# Nanobody mutations at a helical site on an Acetobacteraceae aldolase

An arginine projects from one helix of this Acetobacteraceae aldolase, between a hydrophobic patch and a lysine. Variants of a nanobody (VHH) directed at this site were each compared with the current lead, the best design up to that point. All structures and changes in binding came from a computational model, and none was measured.

Target sequence: MPTTLQDREQAFEAKFAHDEEVRFLTRARRDKLFAHWAATELRLSEADTNALVKAVIAIPDGPGHEQALLRHVGDRLRGRSAGSEASLAAALGRCMEQAKLLEATADRSGTA

Starting nanobody: EVQLVESGGGLVQAGGSLRLSCVASGIIIETNMMAWYRQPPGNERDWVATIFSERLFYADSVKGRFTVSRDNAKNTLYLQMNSLEPEDTATYYCWDDWDNIWGQGTLVTVSS

Predicted complex (target, then binder):
């Protein structure tokens, strides 16, 4: 009985640890998608798009990550309708939904 | 065009080691989420390991035995496989998350 209960706790903890890794990778995909969305709104060259993506990826993980992300991209879009708080939040939400679709593909099949 | 080419597979006895390589062209792997997958004979592809920025993630079945790394100057991803077991027998694939592109694979056979 105690071994069975301990086994359930260990399985839950292992699942949670894996889920947190998956959530991190999904947020990373979201952030890259968000950088590309902003690059499209700004009509950036390929070189400038790559620079924006690299800058977004360099934003430190942890508390305040999302606020720093929104500030960085919002500063670039200042004065455009796409740069309003509502537009940025909507774009980030769409990028999160798209990142979740990519997560499902990456985790399950590995099909090209 | 994005292309991934794996190499380094072969026949090895249980307990042995192999180092796989994945040479990328058409992308900069430093800023991409890159992964290793494997497909055992007659089975679906299984996730092995992922590298993104400075973060490394491993499947439970390979933790402590496999190490992923990358050489940004050579645009090459590596998988160091130690303490190989017959259950590690599979075709190993490199995967680029952003473009959803796979390499051709490299066969690893671990004999008992």
């Amino acid at each position: 009985m105690p071994t069975t209960l301990q086994d359930r706790e260990q399985a839950f903890e292992a699942k949670f640890a894996h889920d947190e890794e998956v959530r991190f990778l999904t947020r990373a995909r979201r952030d890259k998608l968000f950088a590309h969305w902003a690059a499209t709104e700004l009509r950036l060259s390929e070189a400038d798009t790559n620079a924006l993506v690299k800058a977004v990826i360099a934003i430190p993980d942890g508390p305040g990550h999302e606020q720093a992300l929104l500030r960085h991209v919002g500063d670039r879009l200042r004065g455009r309708s796409a740069g309003s708080e509502a537009s940025l939040a909507a774009a980030l939400g769409r990028c999160m939904e798209q990142a979740k679709l990519l997560e499902a593909t990456a985790d399950r099949s590995g099909t090209a | 065009e994005v292309q991934l080419v794996e190499s380094g597979g072969g026949l090895v006895q249980a307990g042995g080691s192999l180092r796989l390589s994945c040479v990328a062209s058409g992308i900069i792997i430093e800023t991409n989420m890159m992964a290793w997958y494997r497909q055992p004979p007659g089975n679906e592809r299984d996730w092995v390991a992922t590298i993104f920025s400075e973060r490394l993630f491993y499947a439970d079945s390979v933790k402590g035995r496999f190490t992923v790394s990358r050489d940004n100057a050579k645009n090459t991803l590596y998988l160091q496989m130690n303490s190989l077991e017959p259950e590690d027998t599979a075709t190993y694939y490199c995967w680029d998350d952003w473009d959803n592109i796979w390499g051709q694979g490299t066969l690893v056979t671990v004999s008992s």

Both chains are numbered sequentially, without an antibody numbering scheme. Mutations always refer to the nanobody, whose binding loops are CDR1, CDR2 and CDR3.

## CDR3 at the target's central helix

Binding was evaluated for W98F, which was predicted to weaken it. Trp98 in CDR3 had rested against target Lys32, Leu33 and His36, whereas the variant could not be placed reliably. The smaller ring may have covered too little of that surface.

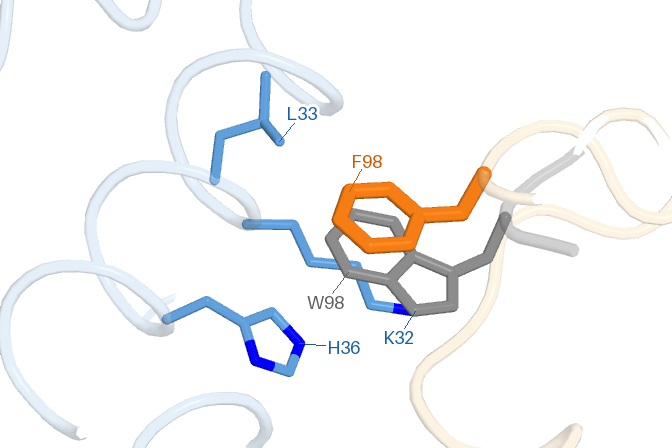
W98F beside target Lys32, Leu33 and His36, with the old side chain gray, the new one orange and target residues blue. Dashes in these pictures mark polar contacts in a single prediction; some don't hold up in repeat predictions, and the text doesn't count them.

The binder with D97W was a far weaker predicted hit than the current lead. Asp97 in CDR3 had formed a salt bridge with target Arg29. Tryptophan removed the charge and added bulk, and no dependable binding mode emerged.

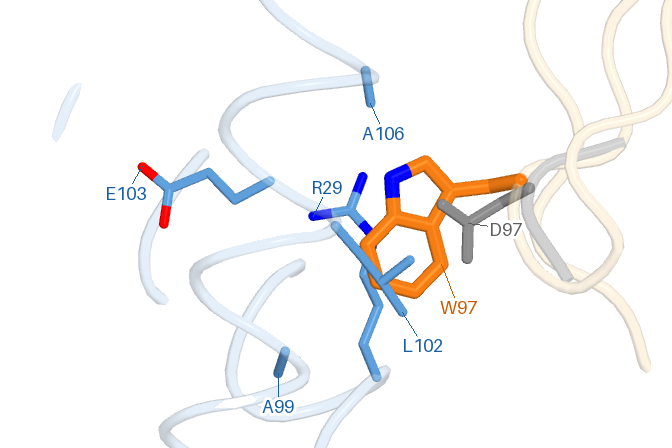
D97W overlaid on the earlier pose, near target Arg29, Leu102 and Ala106.

## CDR2 and CDR1 across neighboring target helices

With F52Q in place, the binder was expected to bind better, and it became the current lead. Phe52 in CDR2 had touched target Phe24, Ala28 and Ile57. In a shifted pose, Gln52 exchanged Ile57 for Leu25, while binder Thr31 lost its backbone hydrogen bond to target Lys32. A slimmer, flexible side chain may have fitted this patch more easily.

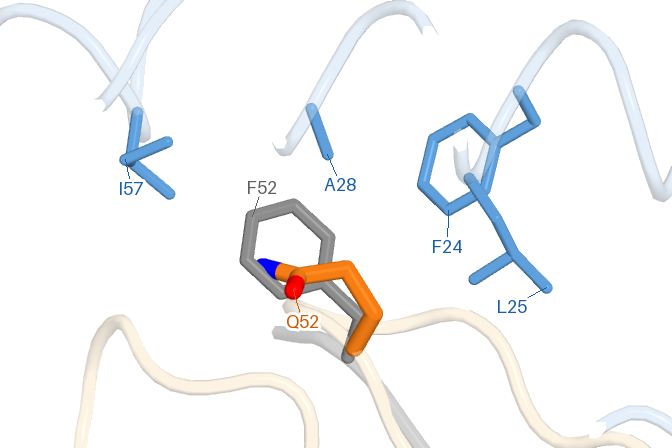
F52Q among target Phe24, Leu25, Ala28 and Ile57.

Per the model, T31W probably impaired recognition severely. Thr31 in CDR1 had nestled against target Val53, Lys54 and Ile57. The variant's position was uncertain, suggesting too little room for an indole ring.

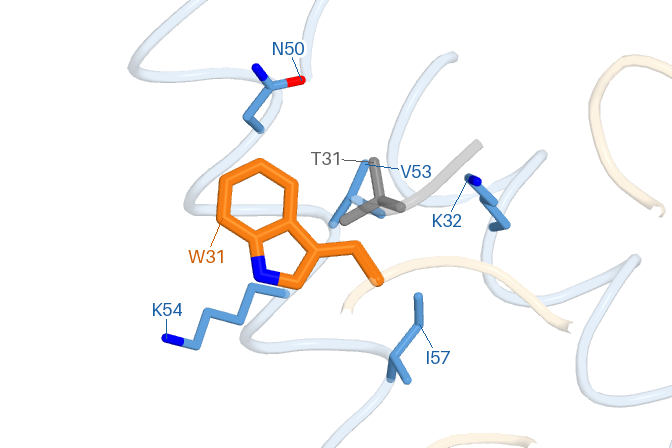
T31W near target Lys32, Val53, Lys54 and Ile57.

Binding was evaluated for Q52I with W95Y, a pair predicted to hurt it greatly. Ile52 kept target Phe24 but lost Leu25 and Ala28, and CDR3 position 95 made no stable contact before or after. As the pose moved, binder Ser53 reached target Ile57, binder Trp98 traded target Leu33 and His36 for Arg29, and binder Asn32 lost its hydrogen bond to target Lys32. Neither mutation could be blamed alone.

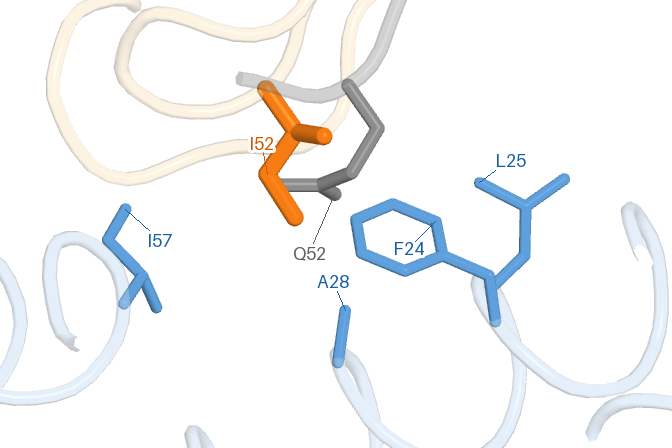
Q52I beside target Phe24, Leu25, Ala28 and Ile57.

The binder with E30D and T31S was a much poorer predicted hit. In CDR1, Glu30 had formed a salt bridge with target Lys54, and Thr31 had touched target Val53, Lys54 and Ile57. The variant lacked a reliable pose, perhaps because the acid had less reach, because the threonine methyl was gone, or both.

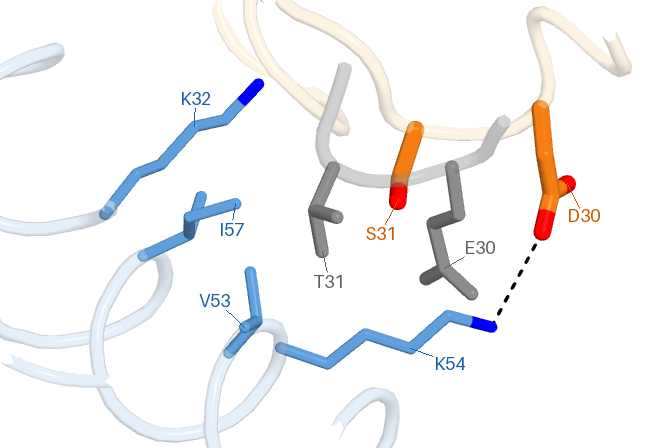
E30D and T31S near target Lys32, Val53, Lys54 and Ile57.

## Around target Arg29

With D97F in place, the binder was expected to bind far worse. Phenylalanine could not reproduce the salt bridge from Asp97 to target Arg29, and the model settled on no clear arrangement, as with tryptophan.

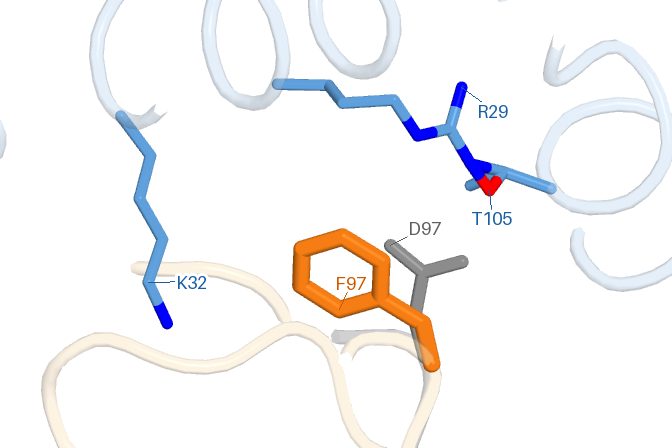
D97F overlaid on the earlier pose, near target Arg29, Lys32 and Thr105.

Per the model, N100K probably enhanced recognition, and it joined F52Q in the current lead. Asn100 in CDR3 had made no persistent target contact. The pose shifted and Lys100 lay near target Arg29, a normally repulsive pairing, so the contacts did not explain the gain.

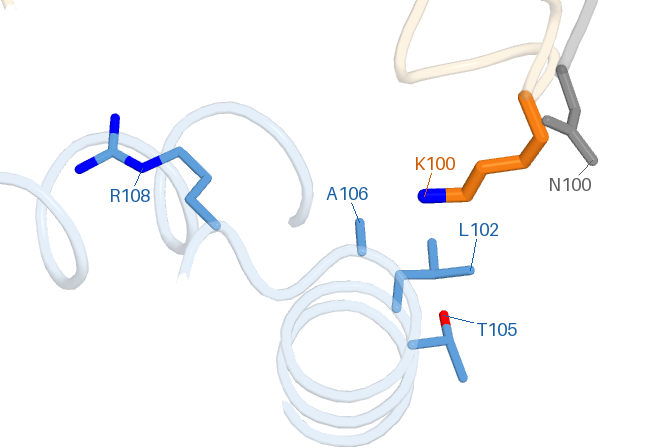
N100K with target Leu102, Thr105, Ala106 and Arg108.

Binding was evaluated for M33Y, which was predicted to reduce it sharply. Met33 in CDR1 had lain against target Leu25 and Arg29. The tyrosine variant had no trustworthy pose, possibly because a rigid ring could not follow the space that flexible methionine filled.

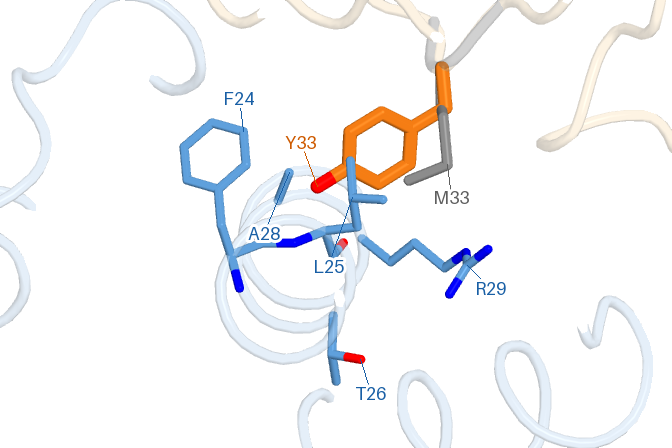
M33Y overlaid on the earlier pose, near target Phe24, Leu25, Ala28 and Arg29.

## The CDR1 and CDR3 contacts

The binder with T31W, now made alongside Lys100, was a far weaker predicted hit than the current lead. Thr31 had touched target Val53 and Lys54 in this background. Tryptophan again left the placement unresolved, consistent with crowding.

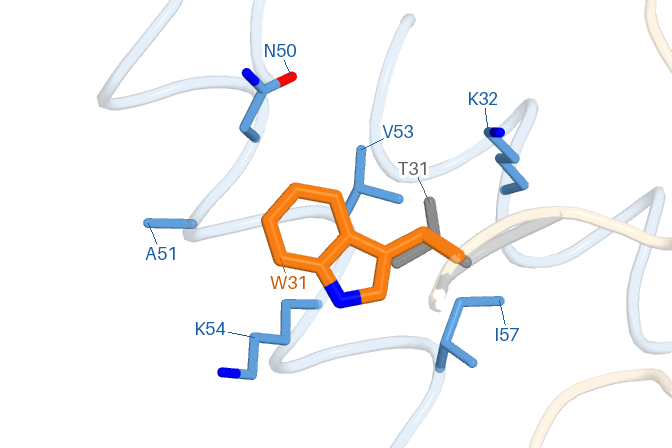
T31W overlaid on the earlier pose, near target Asn50, Val53, Lys54 and Ile57.

With W98F in place on the current lead, the binder was expected to bind less well. This time Phe98 retained the tryptophan's partners, target Lys32, Leu33 and His36. The loss therefore probably reflected how fully the ring covered them.

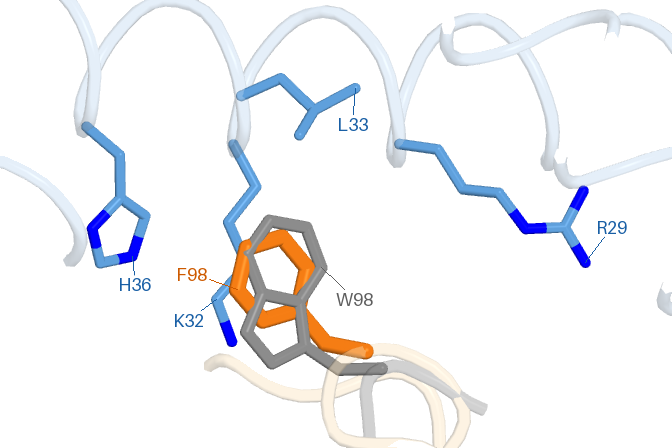
W98F beside target Arg29, Lys32, Leu33 and His36.

Per the model, D97N probably caused a large loss of recognition. Asparagine is close to aspartate in size but cannot form the salt bridge to target Arg29, and the variant was not docked with confidence. Together with the aromatic substitutions, this pointed to the negative charge as the important feature.

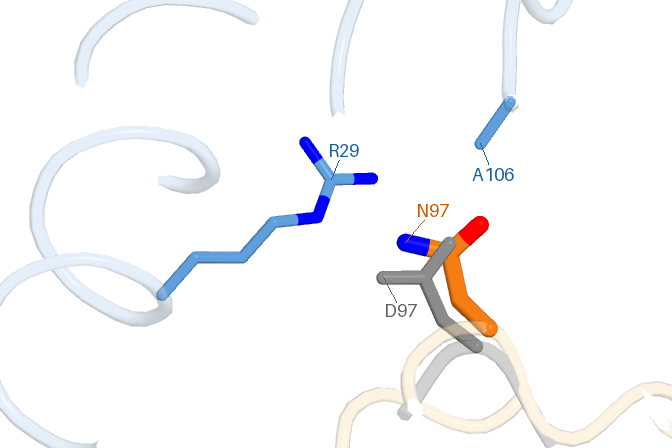
D97N overlaid on the earlier pose, near target Arg29 and Ala106.

## CDR2 around target Phe24

Binding was evaluated for F57Y, which was predicted to weaken it greatly. Phe57 in CDR2 had sat against target Glu21, Phe24 and Leu25. Adding only a hydroxyl left no dependable pose, perhaps because the polar group could not be accommodated there.

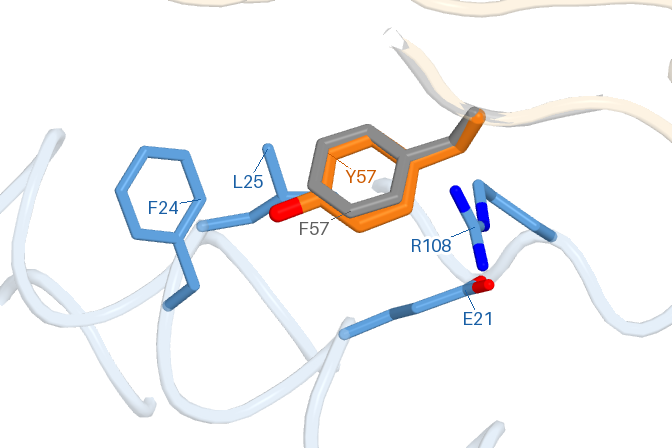
F57Y overlaid on the earlier pose, near target Glu21, Phe24 and Leu25.

The binder with S53F and R55H, both in CDR2, was a stronger predicted hit and became the current lead. Ser53 had only grazed target Ile57, whereas Phe53 lay against Ile57 and Ala58. His55 kept the contact with target Phe24 but gave up the arginine's salt bridge to target Asp61. The pose also shifted, bringing framework Tyr37 and Trp47 against target Ser109 and Ala112, respectively. Added packing may have outweighed the lost ion pair, although the two mutations were never separated.

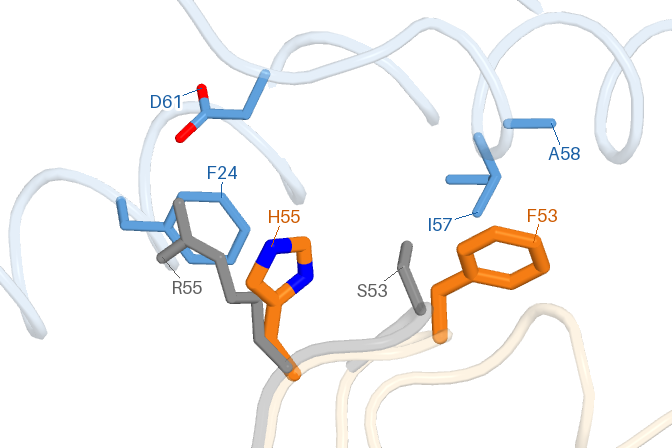
S53F and R55H with target Phe24, Ile57, Ala58 and Asp61.

## CDR1 beside target Lys54

With T31D in place, the binder was expected to bind much worse. In the current lead, Thr31 touched target Val53 and Lys54, and its backbone again hydrogen-bonded to target Lys32. Despite these nearby lysines, the aspartate variant had no clear pose. The position seemed to suit a small, partly nonpolar side chain.

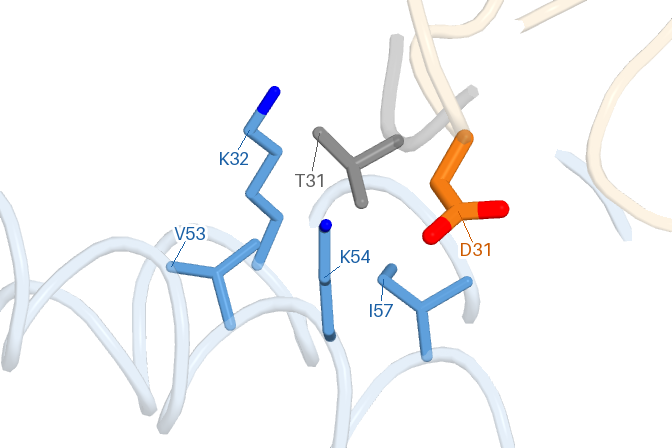
T31D overlaid on the earlier pose, near target Lys32, Val53, Lys54 and Ile57.

Per the model, E30S probably impaired recognition severely. Glu30 by then only brushed target Lys54, yet the serine variant could not be positioned reliably. So marginal a contact did not explain the loss, though longer-range attraction to the lysine may have contributed.

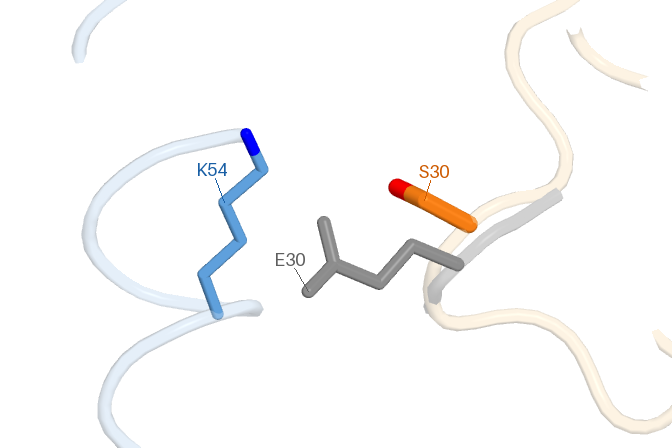
E30S overlaid on the earlier pose, near target Lys54.

## Ring positions in CDR2 and CDR3

Binding was evaluated for H55F, which was predicted to hurt it greatly. His55 had leaned on target Phe24, and the variant's placement was uncertain. Both arginine and histidine had been accommodated here, so a polar group may have mattered.

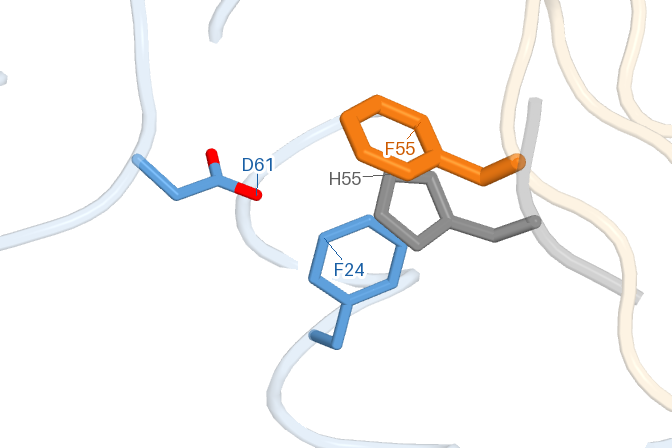
H55F near target Phe24 and Asp61.

The binder with F57N and W98F was a far weaker predicted hit than the current lead. Phe57 had covered target Glu21, Phe24 and Leu25, and Trp98 had covered target Lys32, Leu33 and His36. With both side chains smaller, no reliable complex emerged. W98F alone had been unfavorable in earlier backgrounds, but the share due to F57N was not isolated.

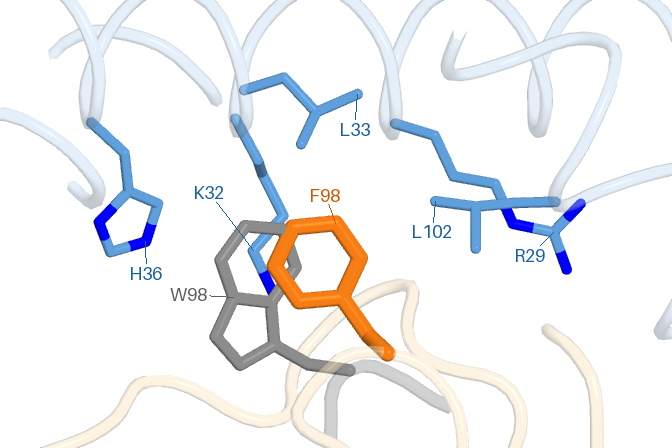
W98F in the double mutant, near target Arg29, Lys32, Leu33 and His36.

## The interface as a whole

The best design carried F52Q, S53F, R55H and N100K. It was predicted to bind far better than the starting nanobody, and its interface was modelled with confidence.

Final nanobody: EVQLVESGGGLVQAGGSLRLSCVASGIIIETNMMAWYRQPPGNERDWVATIQFEHLFYADSVKGRFTVSRDNAKNTLYLQMNSLEPEDTATYYCWDDWDKIWGQGTLVTVSS

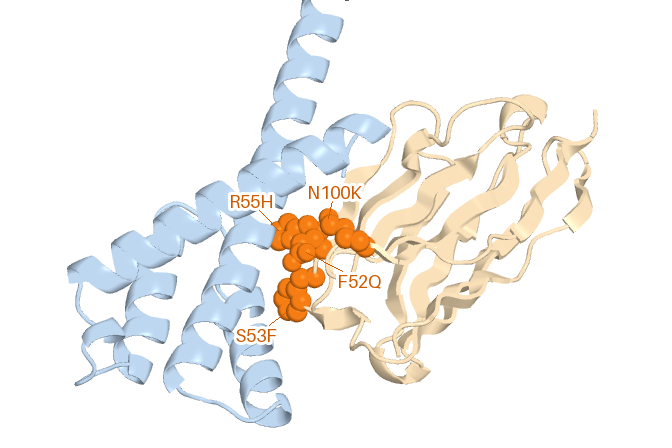
The final complex, with the target pale blue, the binder pale orange and side chains that differ from the start as orange spheres.

Along the target's central helix, the predictions favored an acid at binder position 97 opposite Arg29, a full tryptophan at 98 over Lys32, Leu33 and His36, and flexible methionine at 33 against Leu25 and Arg29. Binder Asn32 supplied a hydrogen bond to target Lys32. Around target Phe24 and Leu25, they favored phenylalanine at 57, glutamine at 52 and a polar side chain at 55.

On the neighboring helix, the predictions favored threonine at binder position 31 against target Val53 and Lys54, with glutamate retained at 30. Phe53, against target Ile57 and Ala58, was supported only together with His55, and the benefit of Lys100 remained unexplained. Framework Tyr37 and Trp47 extended the interface to the target's C-terminal tail.

The changes to avoid, by these predictions, were neutralizing Asp97, shrinking Trp98, shortening Glu30, placing bulk or a negative charge at 31, introducing tyrosine at 33 or 57, and putting phenylalanine at 55.